The target is the CRISPR-associated endoribonuclease Cas2.

Target sequence: MFVLVTYDVNITSPLGQNRLRQVAKTCLNYGKRVQNSVFECVLTEAQFVLLKDKLSEIISQSDDSICFYKLGNNWKRHVERIGKDTSVDVTDVLIL

Starting nanobody, numbered sequentially along its chain: EVQLVESGGGLVQAGGSLRLSCVASGINLANRMLAWYRQPPGNERDWVATILGSLKFYADSVKGRFTVSRDNAKNTLYLQMNSLEPEDTATYYCWDYDNNIWGQGTLVTVSS

Predicted structure:
Amino acid sequence: MFVLVTYDVNITSPLGQNRLRQVAKTCLNYGKRVQNSVFECVLTEAQFVLLKDKLSEIISQSDDSICFYKLGNNWKRHVERIGKDTSVDVTDVLIL
Amino acid sequence: EVQLVESGGGLVQAGGSLRLSCVASGINLANRMLAWYRQPPGNERDWVATILGSLKFYADSVKGRFTVSRDNAKNTLYLQMNSLEPEDTATYYCWDYDNNIWGQGTLVTVSS
Repeated sequence: MFVLVTYDVNITSPLGQNRLRQVAKTCLNYGKRVQNSVFECVLTEAQFVLLKDKLSEIISQSDDSICFYKLGNNWKRHVERIGKDTSVDVTDVLIL
Repeated sequence: EVQLVESGGGLVQAGGSLRLSCVASGINLANRMLAWYRQPPGNERDWVATILGSLKFYADSVKGRFTVSRDNAKNTLYLQMNSLEPEDTATYYCWDYDNNIWGQGTLVTVSS
């Protein structure tokens, strides 16, 4: 599966810089860095579950957010988000 | 209300070129993650291309032939399609990842 990972973090503090370094290190196990806080990953579903779990442990749930954009076909949900402002996809609820 | 309106579809001969437009209202397309999908007759929607800022991603079947771009001043997403083939015949949709909203689509027919 092809996943684009975007990380929203405040890097004006050493703690945010350290979290970005750790997120980058984790994502680079499965792909490449395409911008400072944007990563391109190619992984299995099992590896994706592991990646989400690892990143959830690294980030500040109150200050940071990560979005997972599933590129390609056959996704029931194309976007998954963890951290700050985590919510259910409104369109999933409003599909009528 | 957020709306996406595709245009620029039509009939074109194999080997030809076409540029599709997707005009947004109710949202600003700048710095959003946007995609083109297509639905061939009688088939499921297939991913074509995605844009995020200056980053562009393409399905293997269109790589080198199609180019996605965005004009922030016109709040418009584009798909430039070159070297069109009959297999490119489909209804083309633009899509915003965060809003999960599809427009009406624009039909592209490629004749051999």

All structures and outcomes here are computed predictions, and none has been tested experimentally.

Step 1. The binder's N99, in CDR3, has no stable contact with the target. What does N99D do?

Result: Predicted affinity decreases, and the variant cannot be placed reliably on the target. No direct contact explains this, though the added negative charge may be unwelcome beside the binder's own D98. The starting design remains the current lead.

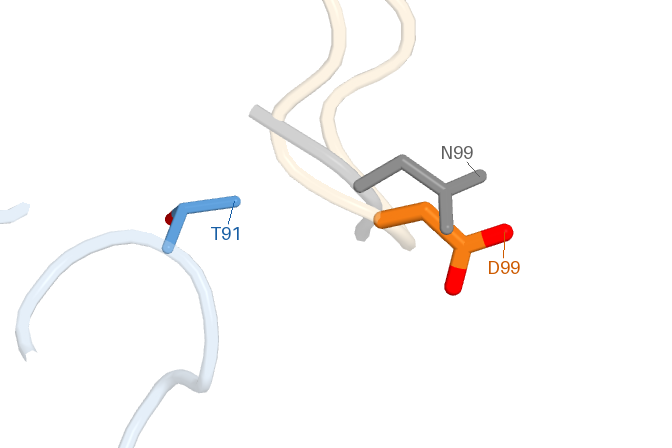
N99D near target T91, with the old side chain in gray, the new one in orange and target residues in blue. In every panel, a dashed line is a polar contact in that particular model; the discussion ignores those that don't recur across predictions.

Step 2. Y97, in the binder's CDR3, rests against target Y69, L71, H78 and V79. How does Y97Q fare?

Result: It underperforms in silico, with no dependable binding mode. Glutamine is polar and flexible, and probably cannot replace a broad ring on this largely nonpolar patch. Y97 stays.

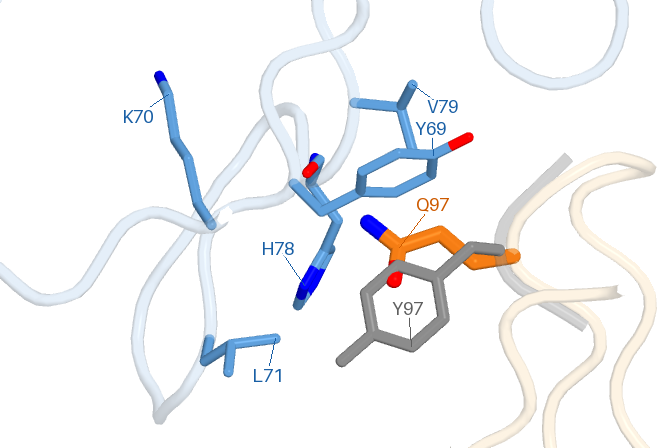
Y97Q with target Y69, K70, L71, H78 and V79.

Step 3. What if the same tyrosine, with the same contacts, is changed by Y97A?

Result: The predicted effect is negative, and the placement is again uncertain. Alanine adds no polar group, so the likely problem shared by both mutations is loss of the ring's packing surface. The current lead is unchanged.

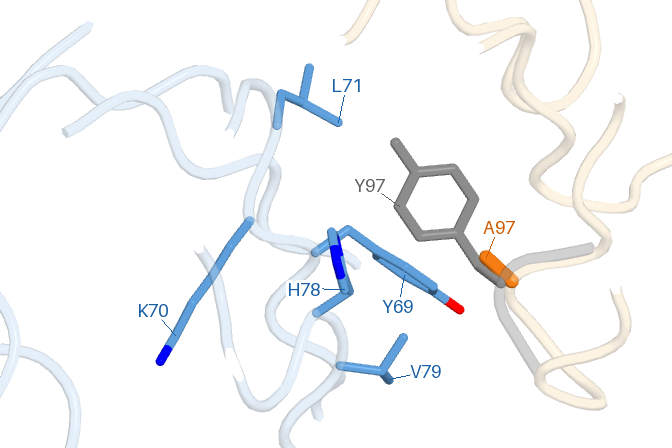
Y97A with target Y69, K70, L71, H78 and V79.

Step 4. The binder's N100, also in CDR3, lies against target T91. What follows from N100Y?

Result: The mutation is predicted to diminish binding and is dropped. The modelled complex is too uncertain to assign contacts, but a bulky ring may fit poorly at this point in the loop.

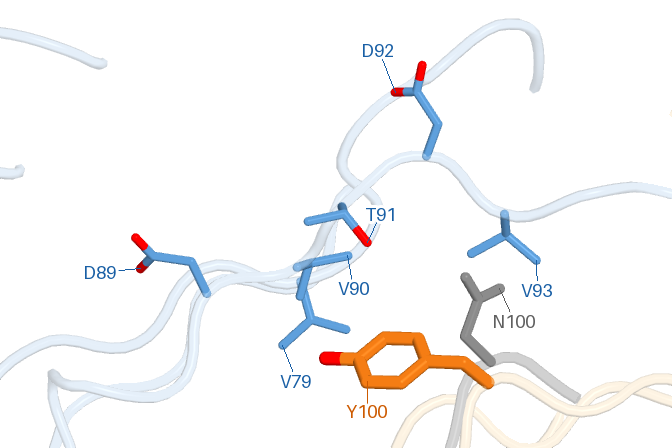
N100Y with target V79 and D89 through V93.

Step 5. M33, in the binder's CDR1, touches target L4, Y69 and L71. What is the effect of M33V?

Result: Predicted affinity increases, and the variant becomes the current lead. V33 touches only target Y69, so extra contact at this position cannot be the reason. A compact side chain may let neighboring binder residues settle more closely onto the target's strands.

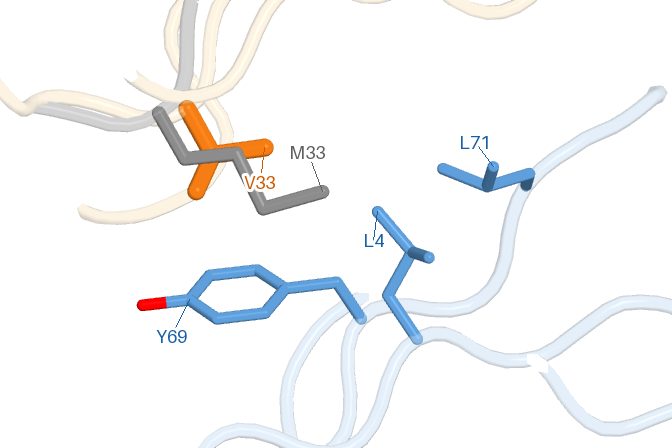
M33V with target L4, Y69 and L71.

Step 6. In the current lead, CDR2 residue L55 sits against target V34, Q35 and V38. How does L55Y compare?

Result: Predicted affinity decreases sharply, and no reliable binding mode emerges. Leucine's aliphatic side chain suits the target's valines, whereas a longer, rigid ring with a polar tip probably fits badly among them. L55 is kept.

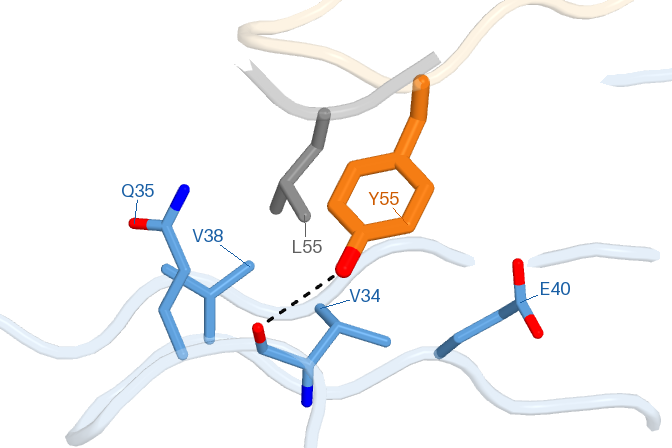
L55Y with target V34, Q35, V38 and E40.

Step 7. The binder's V33 contacts target Y69. What happens with V33I, which adds one carbon?

Result: The variant underperforms badly in silico and has no trustworthy placement, so V33 stays. Size alone is not the explanation, since the longer methionine was accommodated. Methionine can bend away from an obstacle, while isoleucine, branched next to the backbone, may force its extra carbon into a space that valine already fills.

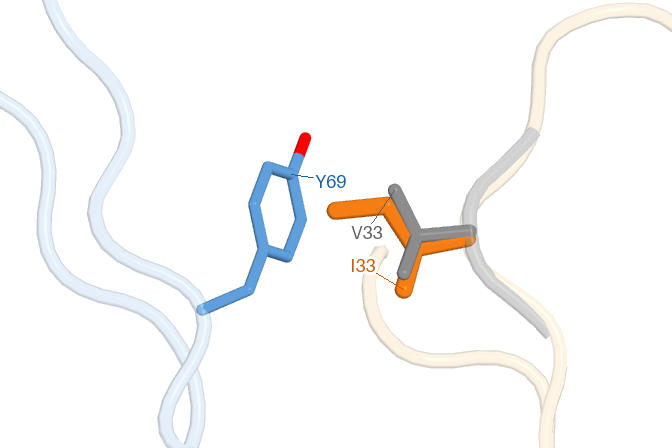
V33I with target Y69.

Step 8. L52, in the binder's CDR2, meets target L4. What does L52H do?

Result: The predicted effect is strongly negative, and the arrangement of the complex becomes uncertain. Histidine's polar nitrogens would probably be buried without partners where two leucines had met. The mutation is discarded.

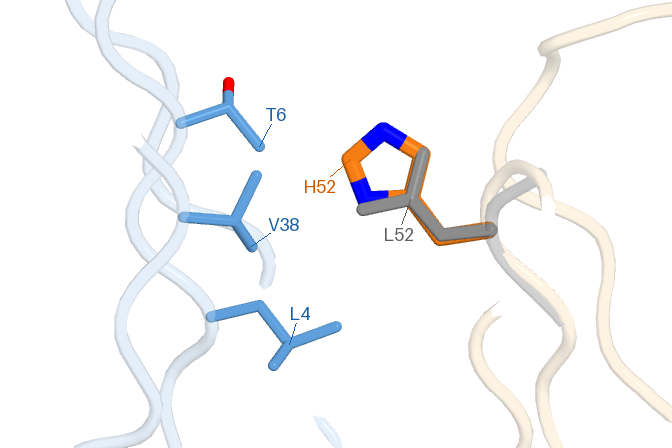
L52H with target L4, T6 and V38.

Step 9. The binder's F57, in CDR2, lies on target L4, E40 and L71, and its W95, in CDR3, leans on target H78. How does F57Y+W95N fare?

Result: The pair outperforms in silico and becomes the current lead. Y57 keeps the old contacts, reaches target F2 and hydrogen bonds to E40, while N95 hydrogen bonds to target H78. The binder also shifts, bringing its framework residues Y37 and R45 against target W75 and its L52 against V38, and giving up some packing on target F2, V38 and V79 through other residues. A hydroxyl is a natural partner for the E40 carboxylate, but this step cannot separate the two mutations.

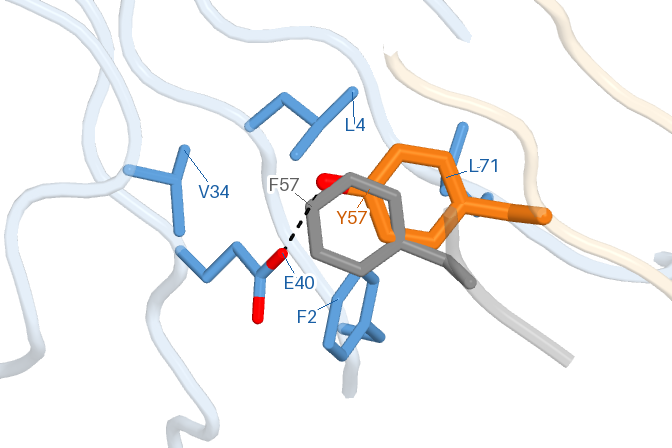
F57Y with target F2, L4, V34, E40 and L71.

Step 10. The binder's G26 in CDR1 and K56 in CDR2 make no lasting target contact, R32 in CDR1 grazes target V88, and N100 grazes target H78. What comes of G26N+R32H+K56L+N100E?

Result: The combination is predicted to boost binding, and all four mutations are carried forward. E100 forms a salt bridge with target R77 and lies against V79, while N26, H32 and L56 have no stable contacts. The binder shifts again, with its Y37 meeting target H78, and the recent contacts with target W75 and V38 disappear. An acid beside a basic part of the target is a plausible source of the gain, though the other mutations may contribute.

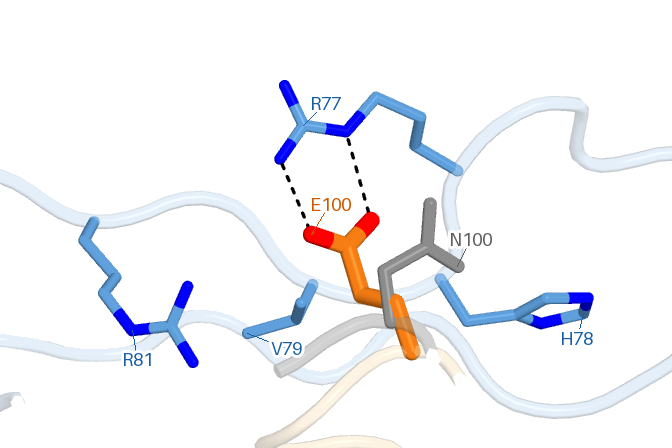
N100E with target R77, H78, V79 and R81.

Step 11. The binder's N26 is free of target contacts, and its Y97 rests on target Y69 and H78. Its D98 packs against and hydrogen bonds to target Y69, with a backbone hydrogen bond to R81, and its E100 engages target R77 and V79. What does N26G+Y97I+D98N+E100D do?

Result: Predicted affinity decreases greatly, and the current lead stands. G26 makes no contact and I97 still touches target Y69 and H78, but N98 keeps only the hydrogen bond to Y69, and D100 loses hold of the target. The binder's Y37 also loses its hydrogen bond to the backbone of target G72, while its L52 and S54 gain contacts with target Y69 and Q35, respectively. Aspartate may be too short for the salt bridge, but no single mutation can be blamed.

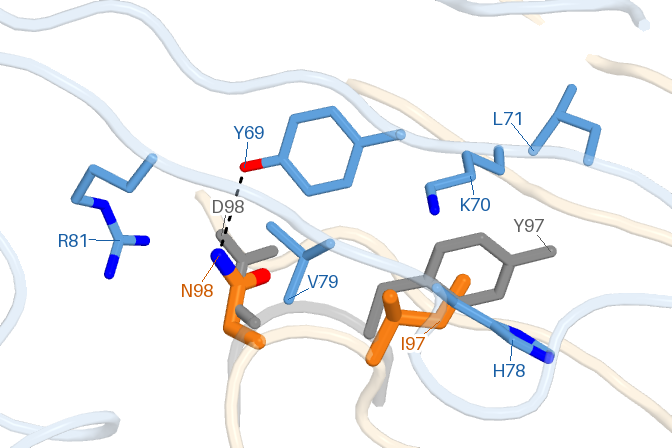
Y97I and D98N with target Y69, K70, L71, H78, V79 and R81.

Step 12. In the current lead, N95 no longer has a stable target contact. What is the effect of N95W, which restores the original residue?

Result: The predicted effect is positive, and this variant takes over as the current lead. W95 leans on target H78 again, the binder's Y97 gains a hydrogen bond to the backbone of target K70, and its E100 switches its salt bridge from target R77 to R81. The large indole probably supports H78 in a way asparagine cannot. This suggests that F57Y drove the gain in step 9, although the surrounding sequence has since changed.

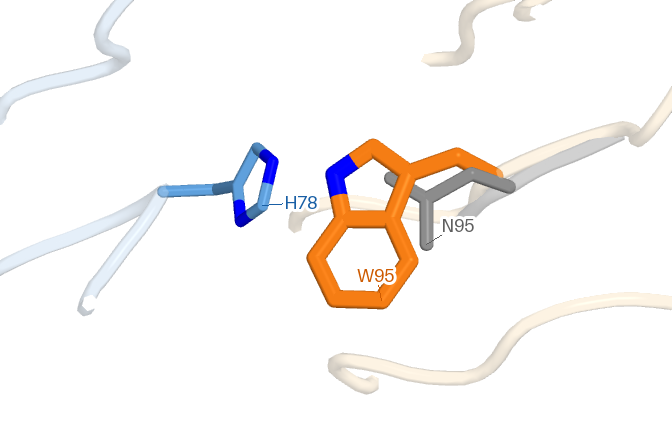
N95W with target H78.

Step 13. T50, in the binder's CDR2, touches target L71. How does T50I compare?

Result: It is predicted to diminish binding severely and is not kept. I50 still touches target L71, but the binder's framework W47 loses its contact with that leucine, and a new hydrogen bond from binder S54 to target Q35 does not compensate. The larger side chain may crowd an already filled site, so a hydrophobic partner alone does not justify more bulk.

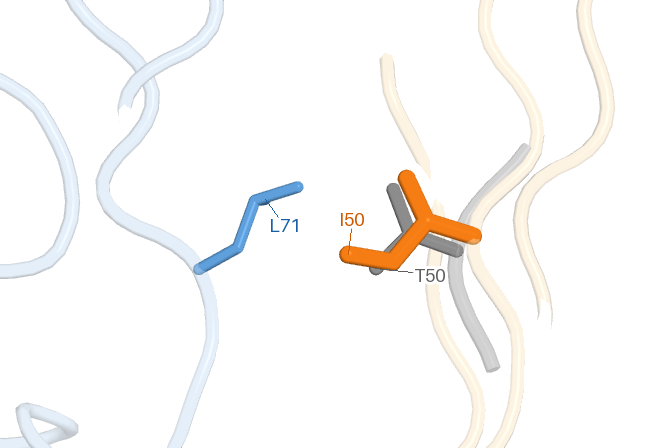
T50I with target L71.

Step 14. The binder's N28, in CDR1, makes no persistent contact with the target. What does N28T do?

Result: Predicted affinity is essentially unchanged. T28 makes no stable contact either, consistent with a position outside the interface. The current lead keeps N28.

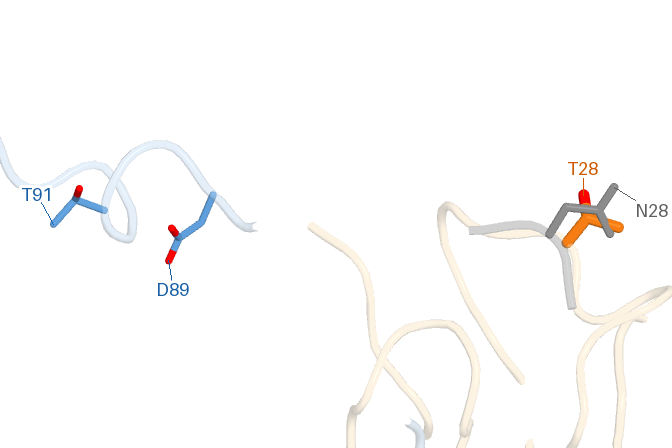
N28T with target D89 and T91.

Step 15. The binder's N28 is still without a partner, while its Y57 lies on target F2, L4, E40 and L71 and hydrogen bonds to E40. What follows from N28T+Y57F?

Result: The pair underperforms in silico and is dropped. T28 again touches nothing stably. F57 keeps the nonpolar contacts but loses target E40, and the binder's D98 stops packing against target Y69. Because N28T alone was neutral, the loss points to the missing tyrosine hydroxyl, in agreement with step 9.

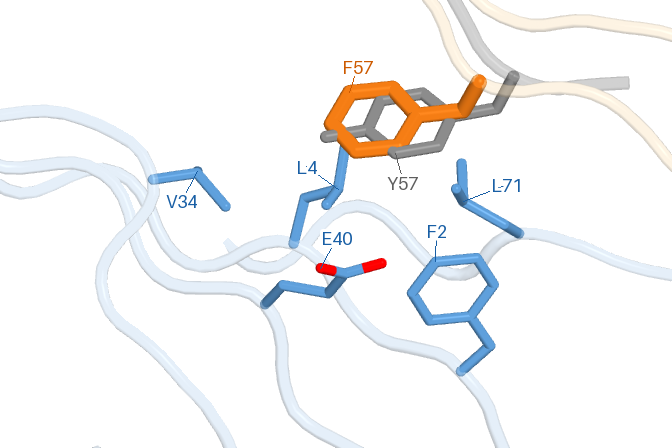
Y57F with target F2, L4, V34, E40 and L71.

Step 16. Neither the binder's N31, in CDR1, nor its N99 has a lasting target contact. How does N31K+N99T fare?

Result: The predicted effect is roughly neutral, so the current lead is retained. K31 finds no partner and T99 only brushes target V88. The binder's D98 loses its packing against target Y69, and its E100 loses the salt bridge with target R81. That this costs so little suggests the salt bridge is not indispensable by itself.

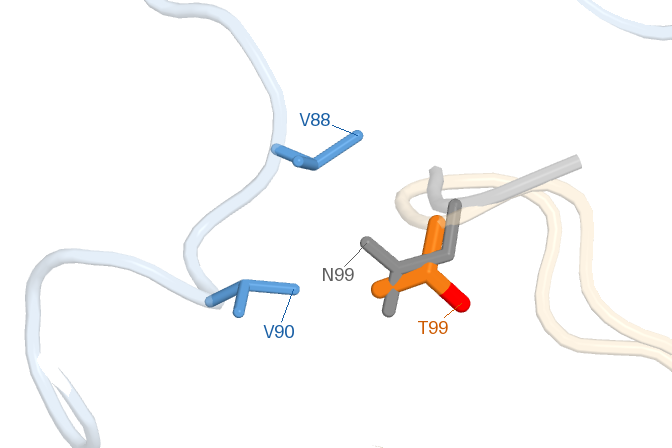
N99T with target V88 and V90.

Step 17. The binder's A30, in CDR1, has no stable target contact, and its S54, in CDR2, brushes target Q35. Its D98 engages target Y69 and R81, and its E100 touches target V79 and pairs with R81. What does A30S+S54D+D98N+E100D do?

Result: Predicted affinity decreases steeply, and none of the mutations is kept. S30, D54 and D100 have no stable contacts, and N98 retains only the backbone hydrogen bond to target R81. The binder's Y97 gains target V79 but loses its hydrogen bond to K70. D98N+E100D also appeared in step 11, which casts suspicion on removing one CDR3 charge while shortening another, though the pair is never tested alone.

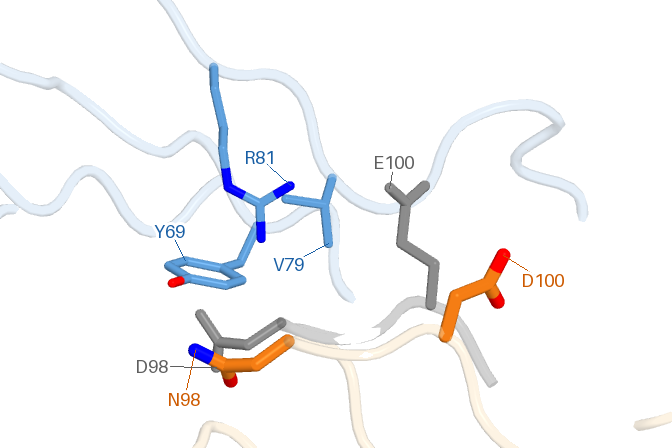
D98N and E100D with target Y69, V79 and R81.

Step 18. The binder's Y57 covers target F2, L4 and L71 and hydrogen bonds to E40, while its E100 engages target V79 and R81. What is the effect of Y57R+E100Q?

Result: The variant falls far short of the current lead in silico, with no credible binding mode, and is set aside. Arginine could in principle pair with target E40, but it would bring a charge onto the nonpolar patch that suited the ring. Glutamine keeps glutamate's length but cannot form a salt bridge. Either change, or both, could be responsible.

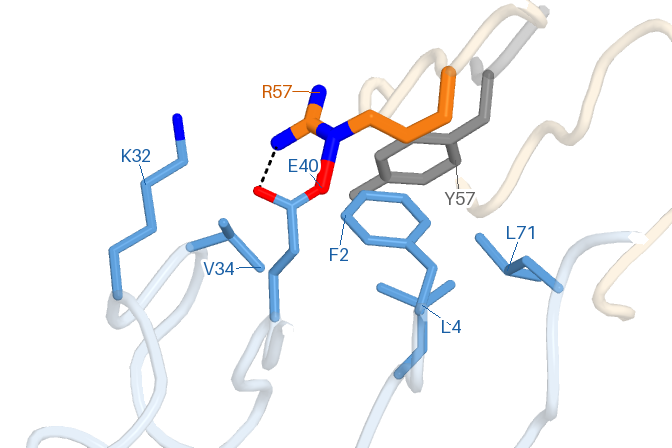
Y57R with target F2, L4, K32, V34, E40 and L71.

Step 19. The binder's N99 remains without a stable target contact. What does N99T do by itself?

Result: Predicted binding stays about level, and the mutation is not adopted. T99 rests against target V88 while the binder's D98 loses its packing against target Y69, which may amount to an even trade. Together with step 1, this suggests that the position tolerates a small neutral residue better than an acid.

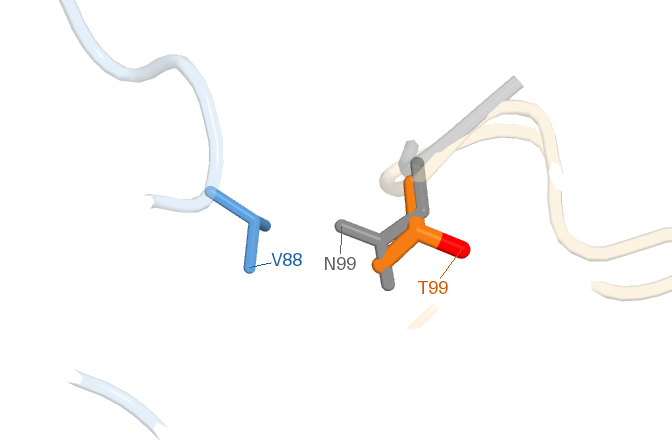
N99T with target V88.

The best design overall is the one from step 12, which carries G26N+R32H+M33V+K56L+F57Y+N100E relative to the start. It outperforms the starting design by a wide margin in silico, and its interface is modelled with confidence.

Final sequence: EVQLVESGGGLVQAGGSLRLSCVASNINLANHVLAWYRQPPGNERDWVATILGSLLYYADSVKGRFTVSRDNAKNTLYLQMNSLEPEDTATYYCWDYDNEIWGQGTLVTVSS

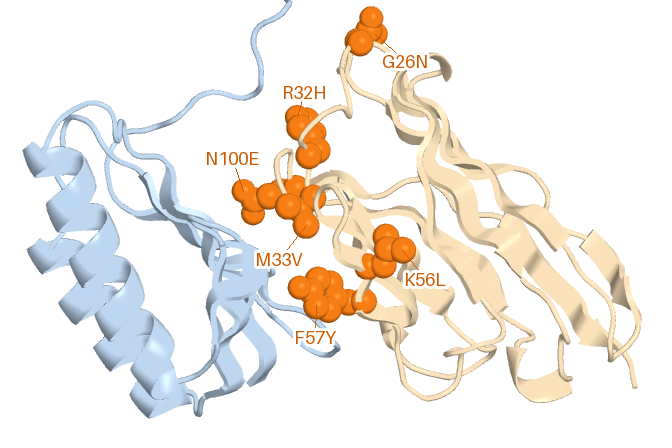
The whole final complex, with the target in pale blue, the binder in pale orange and the side chains that differ from the start as orange spheres.

Against Cas2, the predictions favor close, uncrowded coverage of the nonpolar surface around target F2, L4, Y69 and L71. Binder position 57 does best with tyrosine, whose ring covers that surface while its hydroxyl reaches target E40. The favored neighbors are compact, with valine at 33 against target Y69 and threonine at 50 against target L71. Leucine suits both 52, on target L4, and 55, on target V34 and Q35. The framework contributes too, as W47 lies on target L71 and G72, and Y37 and W47 hydrogen bond to the loop at target G72 and N73.

In CDR3, the predictions favor tryptophan at 95 against target H78 and tyrosine at 97 against target Y69 and H78. They also lean toward aspartate at 98 and the longer glutamate at 100, near target R81, although that evidence comes from combined mutations. Binder positions 28, 31 and 99 accept the neutral-scoring swaps tried there without benefit. The changes predicted to be worth avoiding are isoleucine at 33 or 50, histidine at 52, tyrosine at 55 or 100, aspartate at 99, and loss of the hydroxyl at 57 or the ring at 97.